Scientist: The target is the UPF0342 protein OEOE_0901 from Oenococcus: MATLFDQAKLMARELQDSDEFKQLSTALAKVRADQEANSAFHDFQVAQKEIQELQSKGEEPKPEQIQRWQTTAQKAQQLKPIKDLSVVEQNLNNMLGEVNEIITAPLNELYLNN

The starting binder is a nanobody, numbered sequentially along its chain: EVQLVESGGGLVQPGGSLRLSCAASGRTSSNGMMAWFRQAPGQEREFVAGIHILLKLALYADSVRGRFTNSRDNSKNTLYLQMNSLRAEDTAVYYCAAAKNFGFFGYDEPDFYDYWGQGTLVTVSS

Predicted complex (target, then binder):
């Protein structure tokens, strides 16, 4: 019998073949092809990596690091390739939310049934 | 799925303070962002402050930075907005919003958010 983890791997393959994933891949390629968008995206990624490294050590980011994250995210969002990326990310997140609802429904039923 | 209820609005004089609360209920484990927006008559909703839940980052619009402080009580799943040094231009209906989106771009736009409260009126008047 296939394990839960074996089924999750199949879902990951189906995700990679989905229209939502292909749209994300295309949107990311367009960001990388636009020099201004690619540079803004990189600046954001650097700011985010700094915060994530602190959090992995259990440390709090400094206010300046948080403001840089916010500033770089806001600057990037003003560029059309990043705006387009945001739309496709939202669509993918909606699909993953629906998958999560399906997976967790039996657990919710177990706690609610008397 | 997620329900948001704001409270704490009211009438206050310029320079005064108010504390808004947003109680979240329902399935909140999928939310990536919670935020406050406000809408003055005849205007569009504008971002005021937010918390990126995964990164635990407090975010502010430039117009309120240094005057407003947002925070989250994880045990009660409640978002707070402490508003100090209030001005007449802060008069608006304040909305709590939540998003399932775990992305990082567009958090200051209403279309980013999936769930909205009914709003609480803040009036700053001498």

Where does it sit?

Colleague: On a mostly helical surface, with CDR2 near target I51, I66 and W69, and CDR3 reaching from target F44 to Q90. All structures and outcomes here are unverified predictions from a model, not measurements. Each variant is compared with its parent, the best design so far.

Scientist: In CDR3, F104 lies against target F44, Q48 and W69, while G106 grazes target Q77. Does F104→Y/G106→L give better affinity?

Colleague: Yes, predicted affinity improves, making this the parent. Y104 keeps those neighbors. L106 rests on target Q77 and S86 and hydrogen-bonds to Q77 through its backbone. Filling the space beside glycine may help, though either change could be responsible.

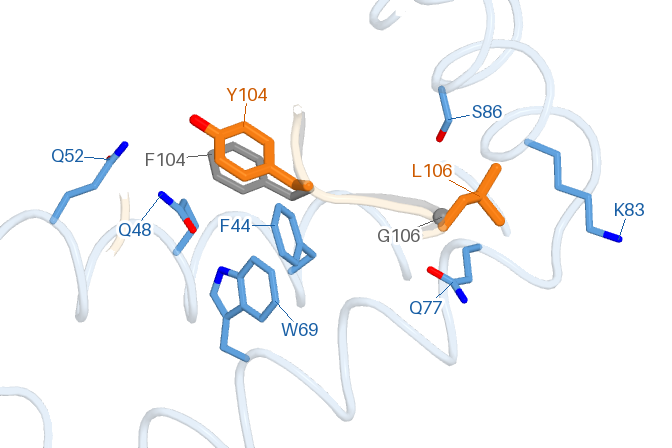
F104→Y/G106→L near target F44, Q48, W69, Q77 and S86, with old side chains gray, new ones orange and target residues blue. Each close-up shows one of several predicted models, with close polar atoms joined by dashes; the text follows the consensus of the predictions, so the two can differ.

Scientist: L54 in CDR2 only brushes target Q55. Does L54→K strengthen binding?

Colleague: Yes, modelled binding strengthens, and the change is kept. K54 has no stable partner, so contacts don't explain the gain. Lysine may simply suit an exposed position.

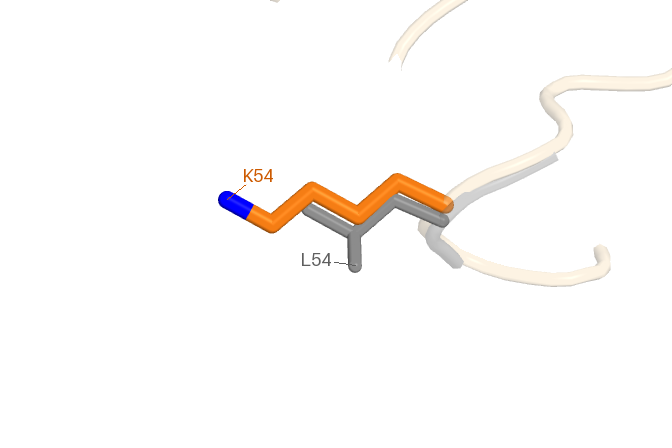
L54→K, with no target residue close enough to draw.

Scientist: CDR2's L57 nestles against target I51, I66 and W69, and L106 meets target Q77 and S86. Does L57→V/L106→E lose affinity?

Colleague: Yes, a large loss is predicted, and the model cannot place the binder reliably. Valine's shorter reach or glutamate's charge could be the cause.

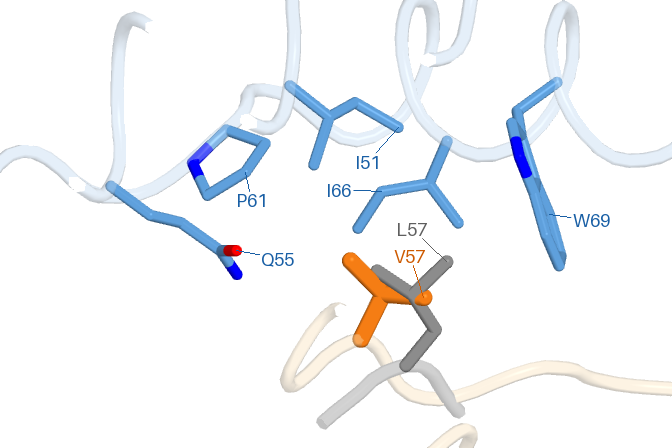
L57→V beside target I51, I66 and W69.

Scientist: Y104 touches target F44 and W69 and now hydrogen-bonds to Q48. F105 sits among target F41, F44, A73, A76, Q77 and I82. Does Y104→R/F105→Y improve affinity?

Colleague: No, computed affinity is far poorer. R104 turns to target E89, while Y105 retains only F44, A73 and I82. Both changes add polarity near hydrophobic surface, a plausible cost.

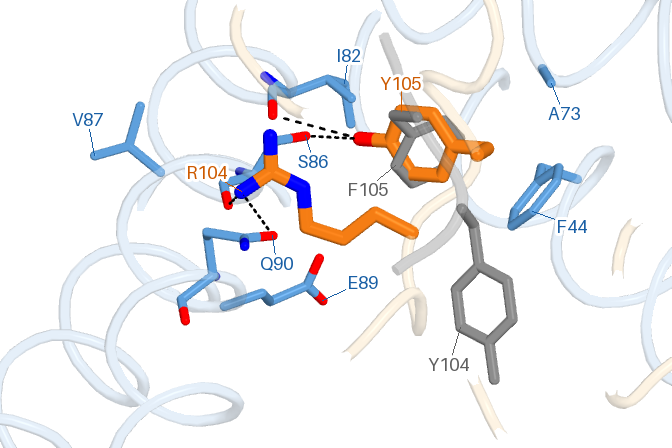
Y104→R/F105→Y near target F44, A73, I82 and E89.

Scientist: CDR3's N101 touches target N93 and hydrogen-bonds to Q90 and N94. With F105 still in its pocket, does N101→L/F105→K strengthen binding?

Colleague: No, predicted binding weakens and the binder shifts. L101 keeps only target N93, and K105 just skims target Q70 and A73. The pocket probably disfavors charge, though the lost hydrogen bonds may also matter.

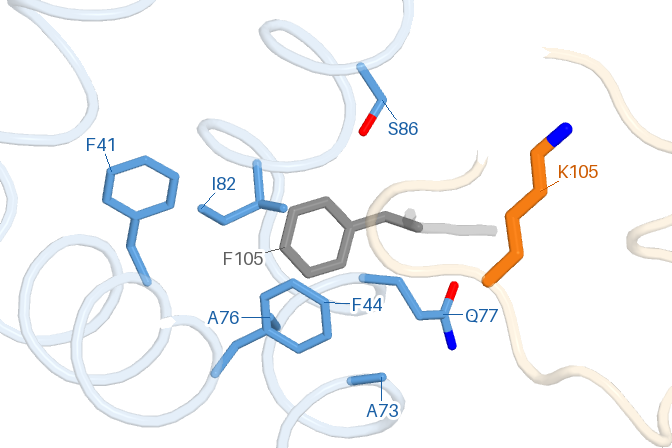
F105→K near target F41, F44, A73 and I82.

Scientist: F102 hardly reaches target Q90, and F105 occupies the F44 pocket. Does F102→K/F105→L lose affinity?

Colleague: No, it gains predicted affinity and becomes the parent. K102 lies along target Q90 and N94, polar neighbors that plausibly suit lysine. L105 remains hydrophobic but touches just target F44 and A73. Neither change can be credited alone.

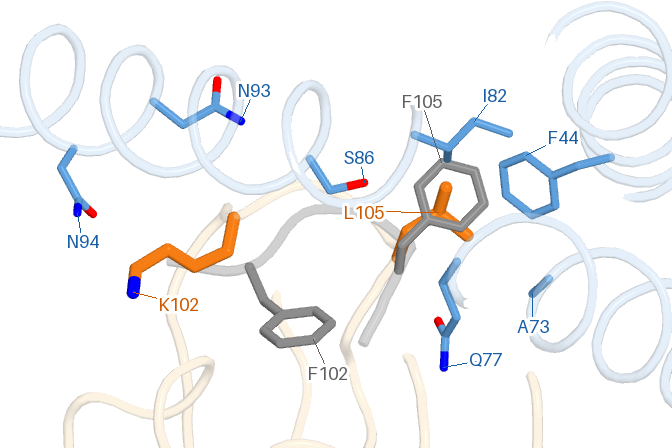
F102→K/F105→L near target F44, A73, N93 and N94.

Scientist: Y107 in CDR3 leans on target W69 and Q70, hydrogen-bonding to Q70, and K102 meets target Q90 and N94. Does K102→L/Y107→K give better affinity?

Colleague: No, expected affinity is far poorer, with no dependable binding arrangement. Removing the ring beside target W69 may be costly, as may putting leucine among amides.

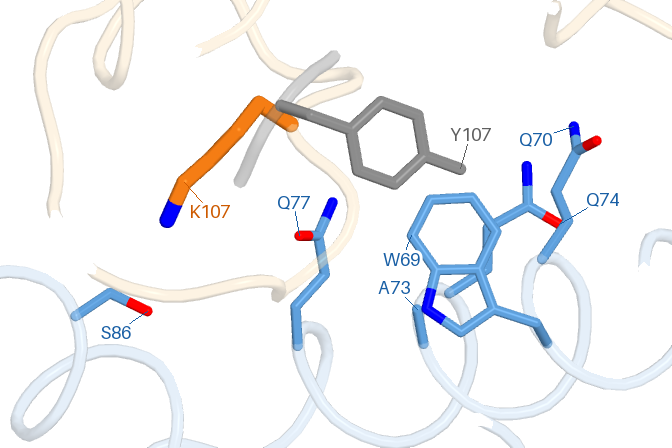
Y107→K near target W69, Q70 and Q74.

Scientist: L57 contacts target I51, I66 and W69, while Y104 touches target W69 and hydrogen-bonds to Q48. Does L57→I/Y104→W strengthen the hold?

Colleague: No, modelled binding is much weaker. I57 keeps the same neighbors. W104 touches target F44 and Q48 but gives up W69 and the hydrogen bond. That loss or isoleucine's different branching might explain it.

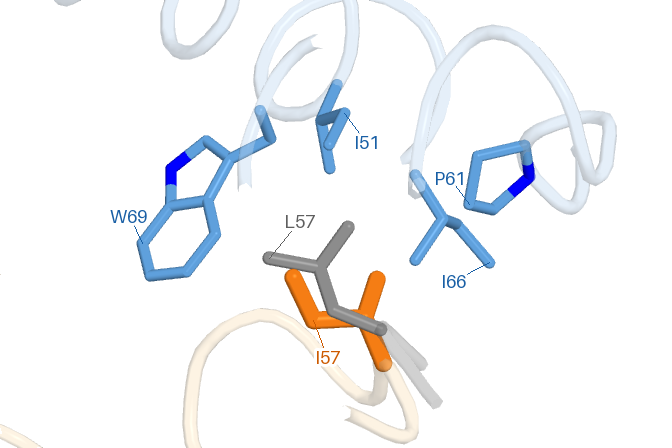
L57→I beside target I51, I66 and W69.

Scientist: L105 rests on target F44 and A73. Does L105→Y lose affinity?

Colleague: Yes, predicted affinity falls sharply. Yet Y105 keeps both partners, reaches target I82 and hydrogen-bonds to S86 and E89. Elsewhere, binder K54 and L55 stop packing against target Q55, so the larger residue may disturb the overall fit.

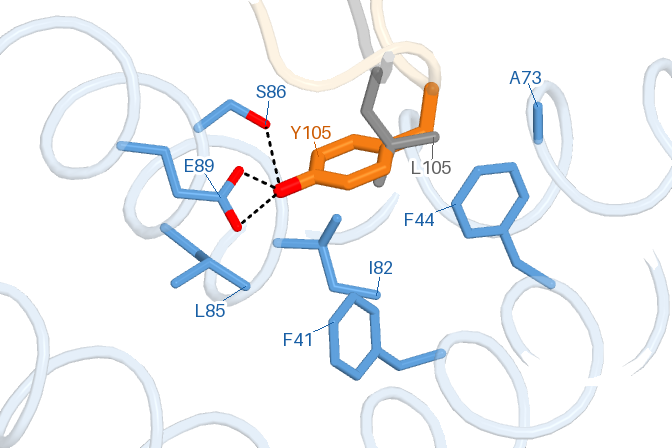
L105→Y near target F44, A73, I82, S86 and E89.

Scientist: N101 now only grazes target N93. Does N101→D improve affinity?

Colleague: No, computed affinity is about equal, so the parent stays. D101 is just as peripheral, probably leaving its charge in solvent.

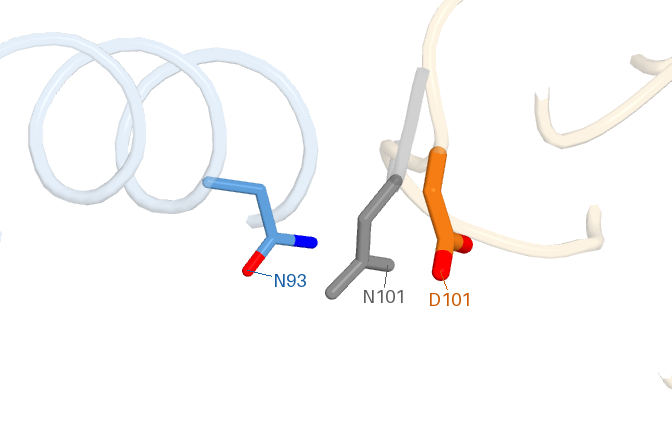
N101→D beside target N93.

Scientist: Y104 lies against target Q48 and W69, hydrogen-bonding to Q48. Does Y104→F strengthen binding?

Colleague: No, predicted binding gets much weaker. F104 touches both residues but makes no hydrogen bond. Only the hydroxyl is removed, which suggests it matters beside the glutamine.

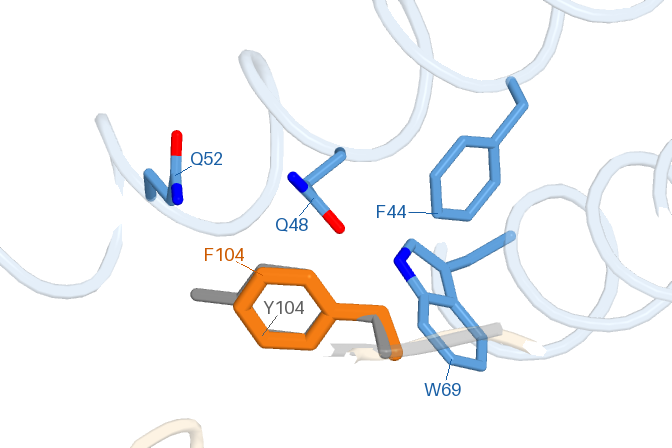
Y104→F near target F44, Q48 and W69.

Scientist: Y107 pairs contact with target W69 and a hydrogen bond to Q70. Does Y107→F lose affinity?

Colleague: Yes, the modelled loss is large. The ring stays against target W69 and Q70 and reaches Q74, but the hydrogen bond disappears. Packing alone seems insufficient here too.

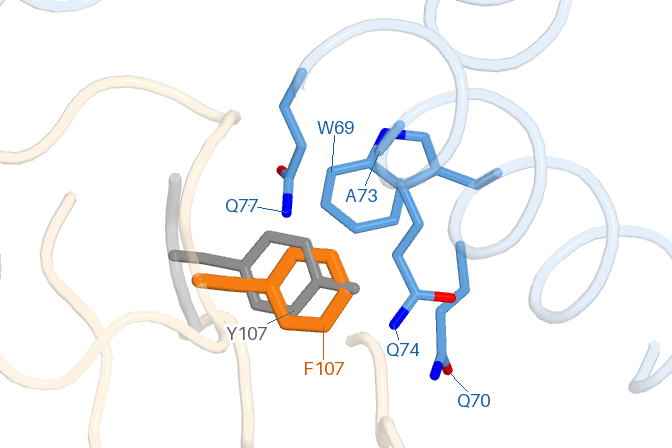
Y107→F near target W69, Q70 and Q74.

Scientist: L106 sits on target Q77 and S86, and CDR3's F112 brushes target Q90. Does L106→F/F112→L give better affinity?

Colleague: No, predicted affinity is far poorer. F106 keeps its partners and adds target I82 and K83, while L112 remains marginal. The contacts offer no clear explanation, and either change could be responsible.

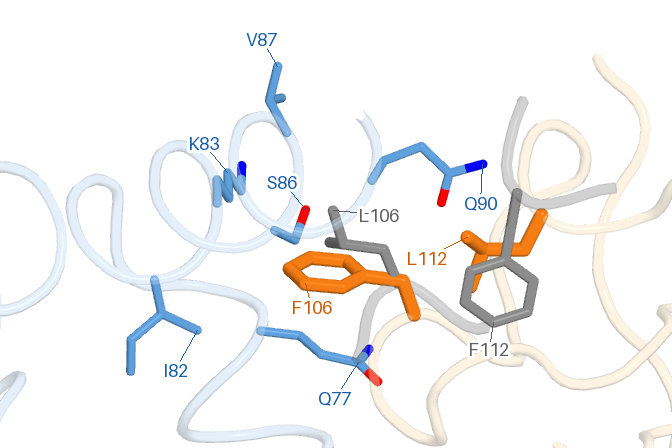
L106→F/F112→L near target Q77, I82, K83, S86 and Q90.

Scientist: L57 covers target I51, I66 and W69. Does L57→E strengthen binding?

Colleague: No, binding is expected to weaken greatly. E57 keeps target I66 and reaches P61 but leaves I51 and W69. A carboxylate likely fits poorly on that hydrophobic patch.

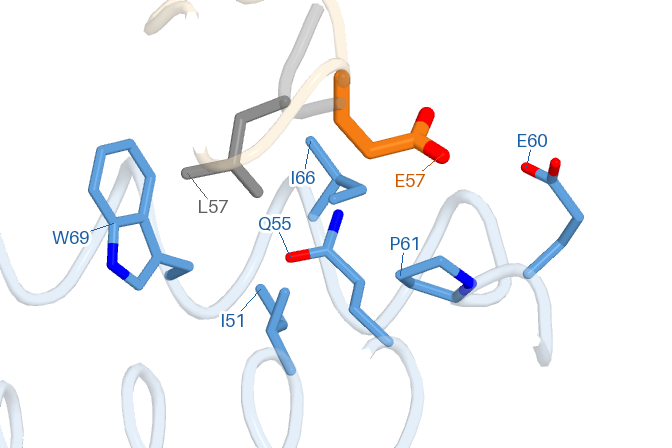
L57→E near target I51, P61, I66 and W69.

Scientist: CDR2's L55 touches target I51, Q52 and Q55, and L105 touches target F44 and A73. Does L55→I/L105→I lose affinity?

Colleague: Yes, computed affinity drops steeply. I55 loses target Q52. I105 keeps its partners, but binder L106 loses its backbone hydrogen bond to target Q77. Branching nearer the backbone may unsettle either loop.

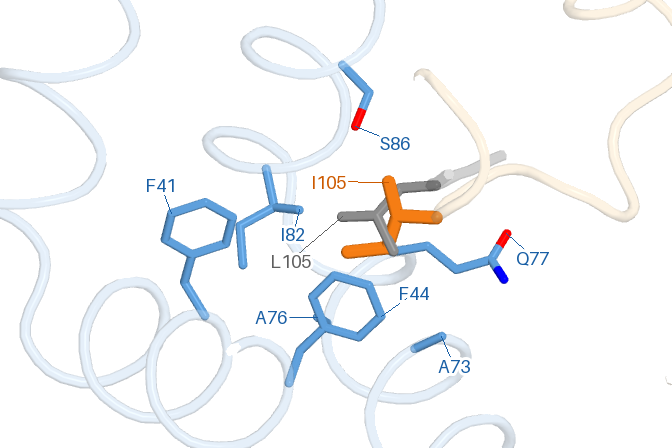
L105→I near target F44, A73 and Q77.

Scientist: L59 in CDR2 lies on target W69 and Q70. Does L59→P improve affinity?

Colleague: No, predicted affinity is poorer. P59 keeps both contacts, but binder L57 comes off target I66. Proline's constrained backbone may displace it.

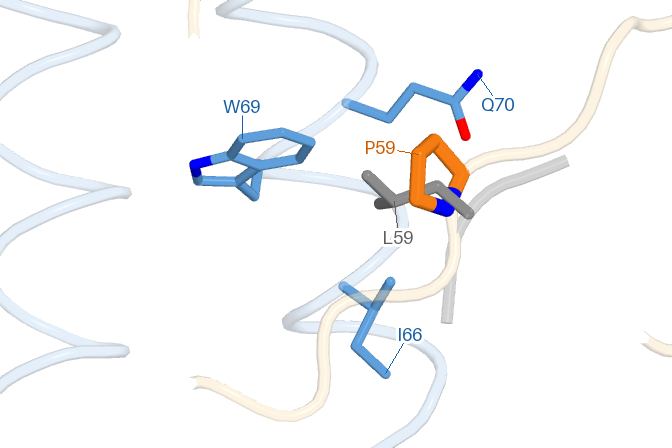
L59→P near target I66, W69 and Q70.

Scientist: Which design is best overall?

Colleague: The one carrying L54→K/F102→K/F104→Y/F105→L/G106→L. It has a confidently modelled interface and is predicted to bind far better than the start: EVQLVESGGGLVQPGGSLRLSCAASGRTSSNGMMAWFRQAPGQEREFVAGIHIKLKLALYADSVRGRFTNSRDNSKNTLYLQMNSLRAEDTAVYYCAAAKNKGYLLYDEPDFYDYWGQGTLVTVSS

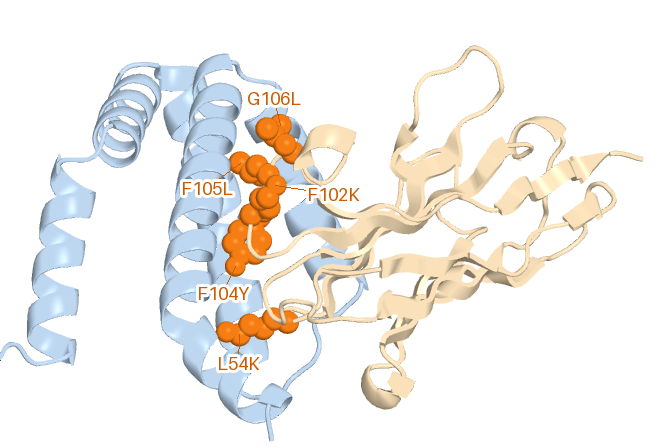
The final complex, target pale blue and binder pale orange, with side chains that differ from the start as orange spheres.

Scientist: So what does this target want from a binder?

Colleague: The predictions favor leucines on its hydrophobic patches, with binder L55 by target I51, L57 against I51, I66 and W69, L59 on W69, and L105 on F44 and A73. Binder L106 covers target Q77 and S86, although its separate benefit is uncertain.

They favor tyrosines at binder 104 and 107, whose rings meet target W69 while they hydrogen-bond to Q48 and Q70. Lysine suits binder 54 and apparently 102 at the polar edges, and 101 accepts asparagine or aspartate.

They disfavor removing either tyrosine hydroxyl, or placing glutamate at 57, proline at 59 or tyrosine at 105. Lysine at 105 and leucine-to-isoleucine or leucine-to-valine swaps also look unfavorable, though these appear only in paired changes. Extra contacts alone do not ensure better predicted binding.